Researcher: A phenylalanine on one strand of the target offers the site's only aromatic ring, with hydrophobic neighbours, lysines and arginines around it. The target is a MoaD/ThiS family protein from Actinomycetota, and the binder is a 93-residue helical minibinder.

Target sequence: MARVSVKLPVGMTTADGRREVECDAATVGEALEQAVVVEPRLKPRIFRDDGRMWAGVFLNGRNINAREGLATVLEDGDTMKVVPPISGG

Starting binder: DNPIVEFAIELFEDAILQTLSLLNFVDRQPLKPSEKRYLKRKIRRALRQKKAKLKALKASPDASDPAVQEEINEVLEIMNDVENDIDDSLAAN

Modelled complex:
């Protein structure tokens, strides 16, 4: 279990004005699930209806596809960035 | 807030996703290393052009709102991360 931050997509802030969500998770996939619980608007930005991830995800500046994808293990202080597909306004 | 500027920023995010998809596609192809390097350099050039356009948007009065400036900086940071990954991949050859 690690304490990590997930940066919100462009145009999205928390109710208290923050641009990130803090999560406790062991893996990237778990962190994204926790972020969706905190900010439900993230779910369609990250996942398709069938549950597949369609967003780009970076951990400490590296695309997780170069690692273990959603199974990539997290460490305390890690930062994640999410690049969603275009929302169309 | 200017909805046209916000839409433009989202288009630049989509360009990042397209770049990642192309890089992954190239890596999976049964191509010679030289052919992969050629394609990766072309992809990097296209990304650099998009980054230059986003920097121009950042300099525009239409994007002067500090919140919009922060959003543009975040997208530029991701573009830089992707460009560094491409550079690392090219240097490994």
């Amino acid at each position: 279990m690690a304490r990590v931050s997930v940066k919100l997509p462009v145009g999205m802030t928390t109710a208290d004005g923050r641009r990130e969500v803090e999560c406790d998770a062991a893996t990237v996939g778990e962190a994204l699930e926790q972020a969706v619980v905190v900010e439900p608007r993230l779910k369609p930005r990250i996942f398709r209806d069938d549950g597949r991830m369609w967003a780009g995800v970076f951990l400490n500046g590296r695309n997780i596809n170069a690692r273990e994808g959603l199974a990539t293990v997290l460490e305390d202080g890690d930062t994640m960035k999410v690049v969603p597909p275009i929302s169309g306004g | 807030d200017n909805p046209i500027v916000e839409f433009a920023i989202e288009l630049f995010e989509d360009a990042i996703l397209q770049t990642l998809s192309l890089l992954n596609f190239v890596d999976r192809q049964p191509l010679k290393p030289s052919e992969k390097r050629y394609l990766k350099r072309k992809i990097r050039r296209a990304l650099r052009q998009k980054k230059a356009k986003l920097k121009a948007l950042k300099a525009s009065p239409d994007a002067s709102d500090p919140a919009v400036q922060e959003e543009i900086n975040e997208v530029l940071e991701i573009m830089n991360d992707v460009e560094n990954d491409i550079d690392d991949s090219l240097a490994a050859n």

How do they meet?

Modeller: All structures and binding outcomes here come from computation, and none is a measurement. The binder's first helix lies against the target's F58, V10, V83, P85 and I86. Its third helix adds packing and pairs acidic side chains with the target's K7, R19, R62 and K81. This design is our initial baseline.

Researcher: What happens with E13Q+E77D+I78F?

Modeller: It scores below the baseline. Originally, binder E13 in the first helix touches target V10 and V83. In the third, E77 forms a salt bridge with target K81, and I78 rests on target F58, K81 and V83. The variant has no reliable placement, so neither its contacts nor the responsible edit can be identified.

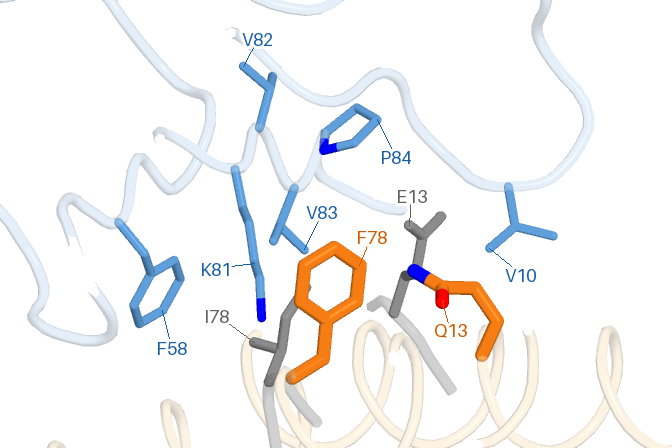
I78F and E13Q near target V10, F58, K81 and V83, with old side chains gray, new ones orange and target residues blue. Each close-up shows one of several predicted models, with close polar atoms joined by dashes; a bond that most other predictions lack is treated as absent in the text.

Researcher: And E71D, in the third helix?

Modeller: Predicted affinity increases, making this the baseline. Aspartate keeps glutamate's contact with target V10 and its hydrogen bond to the G11 backbone, and adds a salt bridge to target R19. Binder E70 also pairs with R19, while I9 leaves target V10. The shorter side chain probably positions its charge better for the arginine.

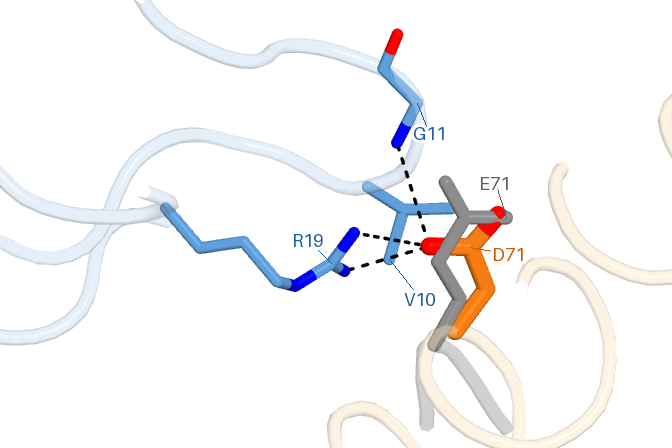
E71D with target V10, G11 and R19.

Researcher: How does E77L fare?

Modeller: It scores about level with the baseline and is not kept. Leucine gives up the salt bridge to target K81 and touches target G61. The binder shifts, so that its E13 takes over K81 and its E70 loses target R19. These exchanges may cancel out.

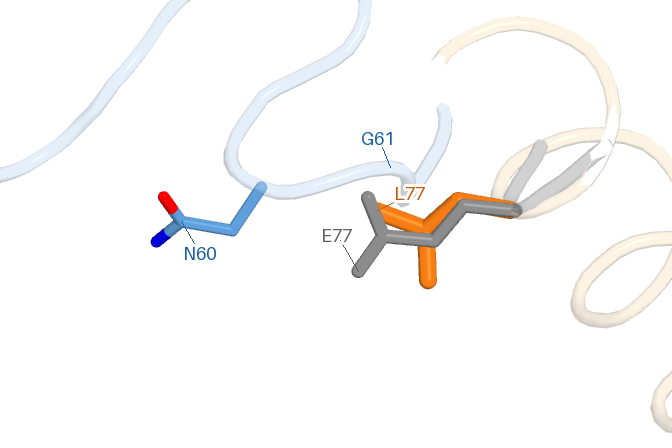
E77L near target N60 and G61, with the old binder laid onto the new pose.

Researcher: What about D14N+D71T+E74Y?

Modeller: Predicted affinity decreases. Binder position 14 still touches target I86. T71 keeps target V10 but loses the G11 hydrogen bond and the R19 salt bridge. Y74 lies against target K7, V10 and K81, without glutamate's salt bridge to K7. Extra packing seems a poor exchange for those polar contacts, though the edits cannot be separated.

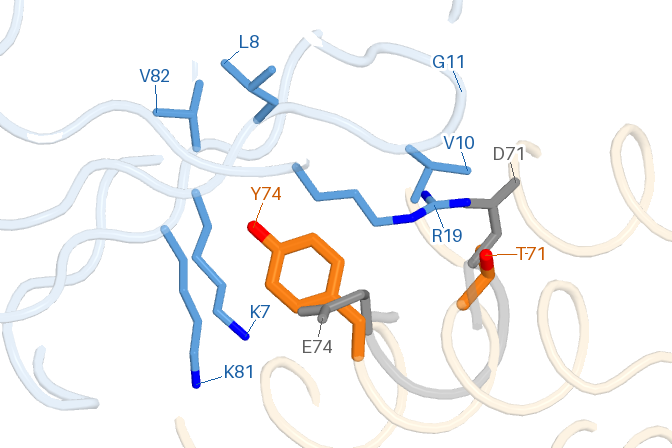
E74Y and D71T near target K7, V10, G11, R19 and K81.

Researcher: Where does I16F+E70Q+E77M land?

Modeller: Far below the baseline. There, binder I16 touches target V83, while E70 and E77 pair with target R19 and K81. The edits add bulk and remove both charges, but the resulting pose is too uncertain to show which change matters.

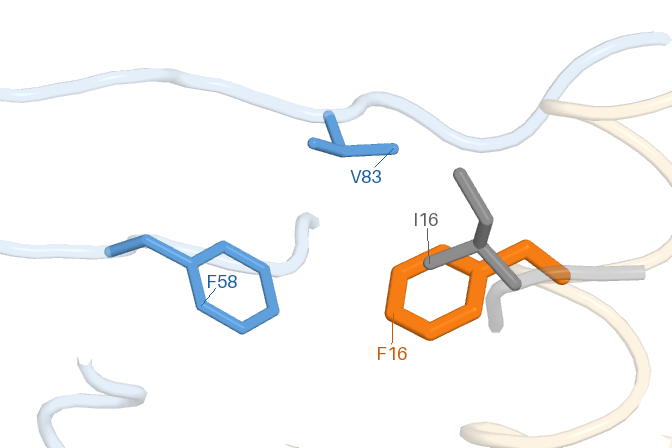
I16F near target F58 and V83.

Researcher: Take E74D+D81G+D85E, all in the third helix.

Modeller: This scores above the baseline and replaces it. Binder D74 preserves the salt bridge to target K7. G81 gives up the one to target K81, and E85 loses the one to target R62 along with a backbone hydrogen bond to N63; both residues now just graze the target. In the first helix, binder E13 pairs with K81 in place of E77, E6 reaches target V10, and I16 meets target F58. The gain may come from this reseating, with no single edit isolated.

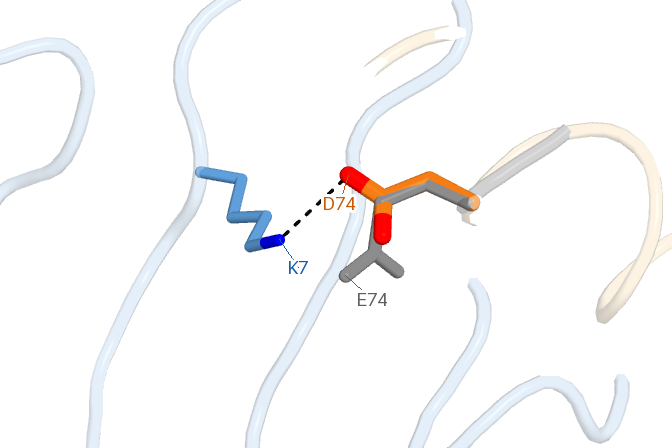
E74D beside target K7, with the old binder laid onto the new pose.

Researcher: What does I16Y+E77F+E85N do?

Modeller: Predicted affinity decreases sharply. In the baseline, binder I16 sits on target F58, E77 rests on target G61, and E85 brushes target N63 and A66. Two new rings might crowd the interface, but without a dependable pose that remains a guess.

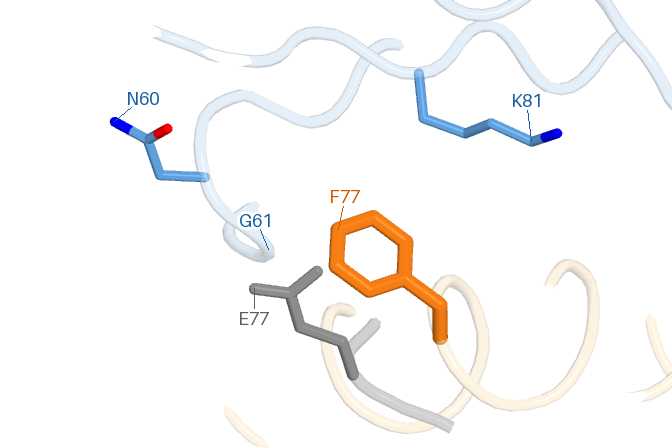
E77F near target N60, G61 and K81.

Researcher: And E6K+D14S+E70K?

Modeller: The variant scores far below the baseline. Binder position 6 loses its hold on target V10, while S14 still touches target I86. E70 pairs with target K7 in the baseline, and the edit puts a positive charge beside that lysine. Repulsion is a plausible contributor, although three residues change together.

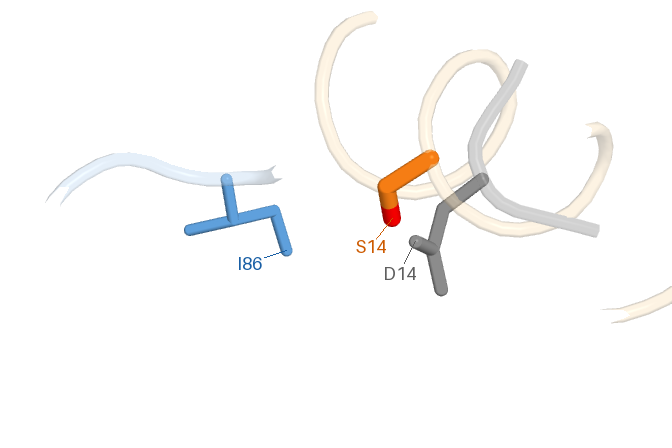
D14S beside target I86.

Researcher: How about E13D alone?

Modeller: There is a large decrease in predicted affinity. Aspartate still touches target V83, but the salt bridge to target K81 disappears. The charge is unchanged, so this first-helix position probably needs glutamate's reach. The same shortening that helps at binder position 71 hurts here.

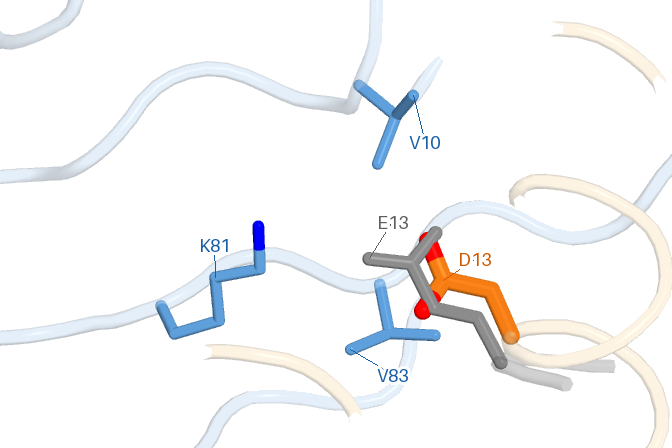
E13D with target V10, K81 and V83.

Researcher: What comes of L11Q, in the first helix?

Modeller: Predicted affinity is essentially unchanged, and the baseline stays. Leucine and glutamine both only skim target I86, so the interface seems to ask little of this side chain.

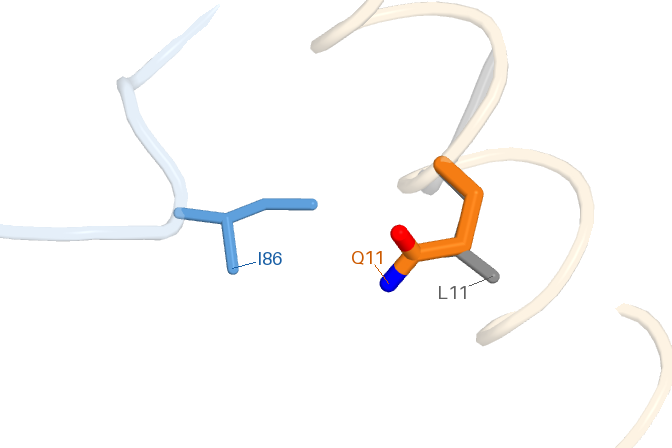
L11Q near target I86.

Researcher: And reversing a charge with E85K?

Modeller: That scores far below the baseline. Binder E85 makes only glancing contact with target N63 and A66, and lysine makes no consistent contact. Elsewhere, binder E70 comes close to the like-charged target E20. A positive charge near target R62 may be unfavorable, but the direct contacts do not account for so large a drop.

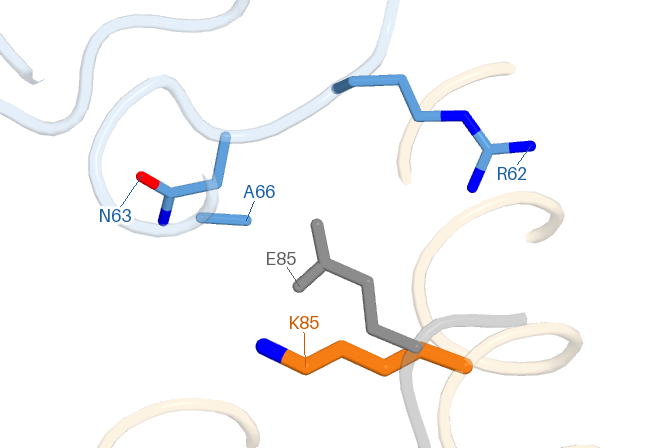
E85K near target R62, N63 and A66.

Researcher: What is the result of D74H?

Modeller: Predicted affinity decreases steeply. Histidine still lies against target K7 but, being mostly neutral, does not replace aspartate's salt bridge. Together with the earlier tyrosine, this suggests that binder position 74 needs a negative charge as well as contact.

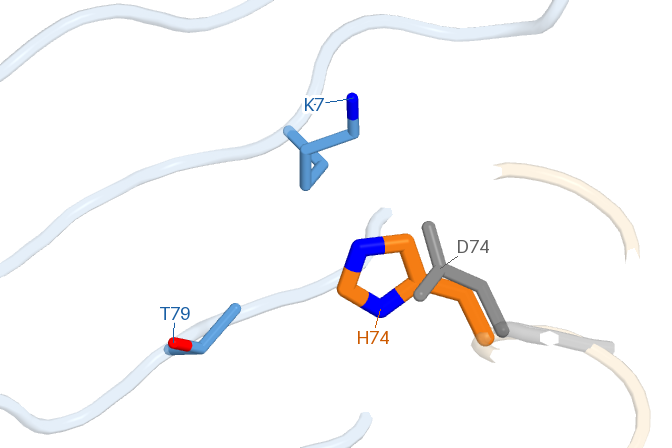
D74H with target K7 and T79.

Researcher: How does L20M compare?

Modeller: It scores far below the baseline. Like leucine, methionine at this first-helix position rests on target F58, and it also reaches target N63. The contacts do not explain the loss, though a branched, less flexible side chain may fit the ring better.

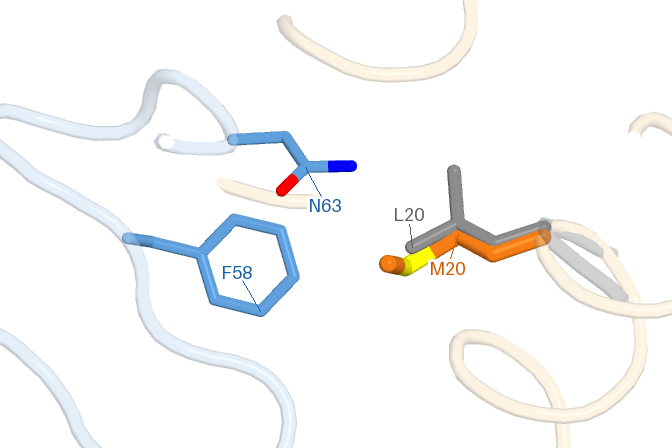
L20M with target F58 and N63.

Researcher: What about N84E, in the third helix?

Modeller: Predicted affinity increases, and the edit is carried forward. Asparagine has no lasting contact with the target, whereas glutamate forms a salt bridge to target R62. Its length and charge appear to recover the kind of pairing that binder position 85 gave up.

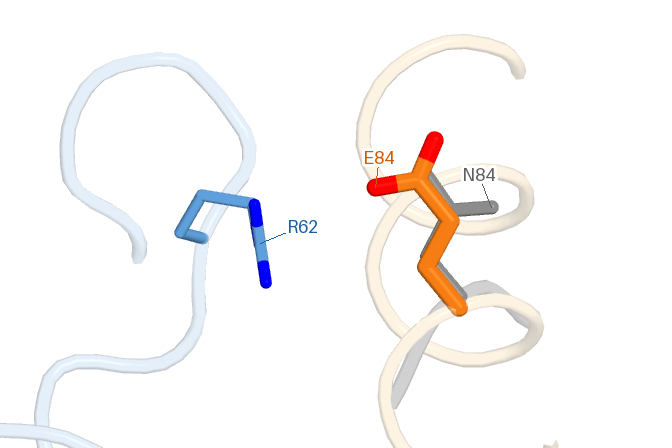
N84E beside target R62.

Researcher: And E10M, in the first helix?

Modeller: It scores above the baseline and takes its place. Glutamate hardly meets target V10 and I86, while methionine settles against V10. A nonpolar side chain probably covers that valine better, with no charge to pull out of water.

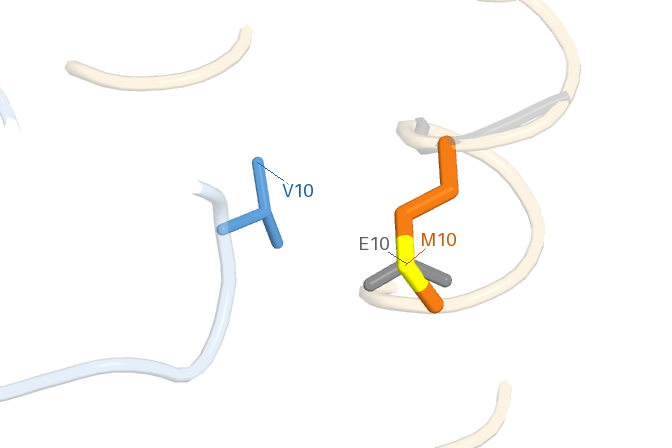
E10M beside target V10.

Researcher: Does I78V change anything?

Modeller: It scores about the same, so the baseline keeps isoleucine. Valine retains the contacts with target F58 and K81, and binder D74 now touches K81 too. The position apparently tolerates a slightly smaller branched side chain.

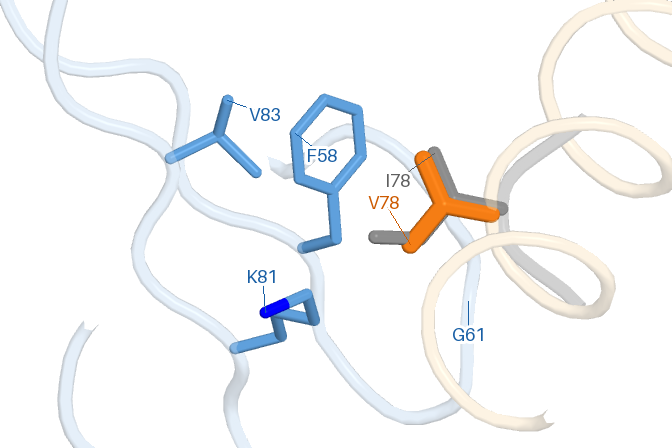
I78V with target F58, G61, K81 and V83.

Researcher: What happens with D14Q+A67N?

Modeller: Predicted affinity increases, and both edits join the baseline. Where aspartate only rests on target I86, binder Q14 hydrogen-bonds to the backbone of target P84 and I86 and lies against P85 and I86. Its longer amide probably reaches loop atoms that the earlier asparagine and serine do not. In the third helix, N67 keeps alanine's contact with target R19 and adds hydrogen bonds to it. Either edit, or both, could supply the gain.

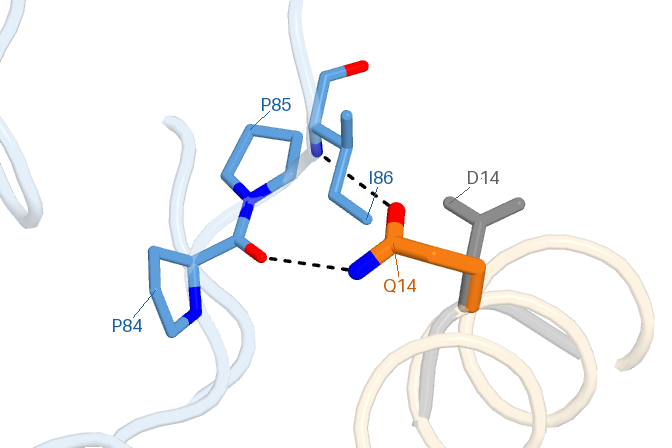
D14Q with target P84, P85 and I86.

Researcher: And P3A+R44K+M79F, one in each helix?

Modeller: The combination scores above the baseline and is adopted. None of these positions has a steady target contact before or after, and binder D74 loses its packing on target K7 while keeping the salt bridge. The contacts do not explain the improvement; an effect on the binder's own fold is possible.

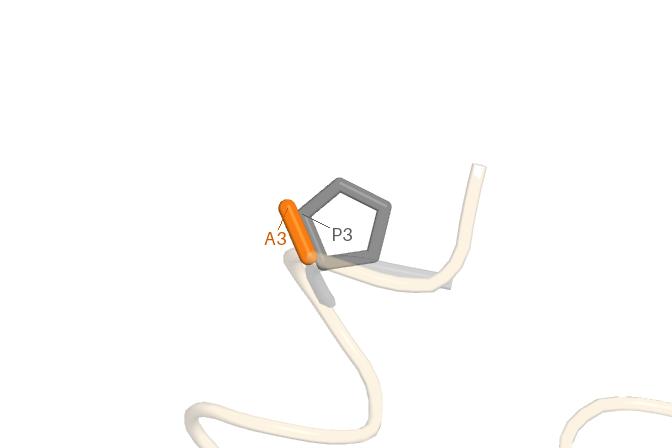
P3A, with no target residue close enough to be drawn.

Researcher: How does E6N+E77I+E84F do?

Modeller: Predicted affinity decreases greatly. In the baseline, binder E6 touches target V10, E77 lies on target N60 and G61, and E84 pairs with target R62. Removing three acids opposite a basic site could be costly, but the variant has no trustworthy pose to confirm that.

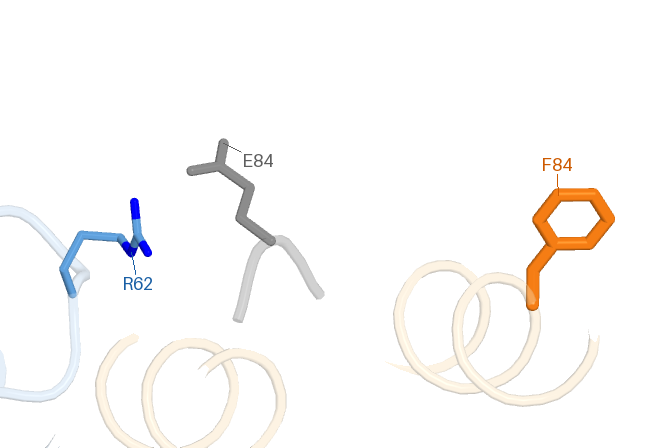
E84F near target R62, with the variant laid onto the earlier design's pose.

Researcher: Which design is best overall?

Modeller: The one carrying P3A+E10M+D14Q+R44K+A67N+E71D+E74D+M79F+D81G+N84E+D85E. It scores far above the start, and its interface is predicted with confidence.

Final binder: DNAIVEFAIMLFEQAILQTLSLLNFVDRQPLKPSEKRYLKRKIKRALRQKKAKLKALKASPDASDPNVQEDINDVLEIFNGVEEEIDDSLAAN

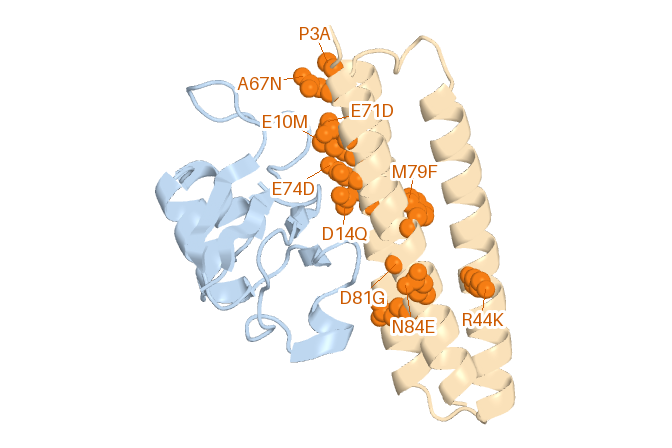
The final complex, with the target pale blue, the binder pale orange and side chains that differ from the start as orange spheres.

Researcher: So what does this target want from a binder?

Modeller: The predictions favor a nonpolar core with well-placed acids around it. Binder I16, L20 and I78 cover target F58, L17 covers target V83 and P85, and M10 covers target V10. Leucine is preferred to methionine at position 20, while position 78 accepts valine.

For the target's positive charges, they favor binder E13 opposite K81, D74 opposite K7, D71 opposite R19, E70 between K7 and R19, and E84 and D88 opposite R62. Length matters, with glutamate preferred at 13 and aspartate at 71. The amides Q14 and N67, favored as a pair, hydrogen-bond to the target's P84–I86 loop and R19.

The predictions argue against shortening binder E13, removing the acid at 74, or placing lysine at 85 and probably at 70. Aromatic rings at binder positions 16, 77, 78 and 84 also appear in poorly scoring designs, though always alongside other edits, so that warning is less certain.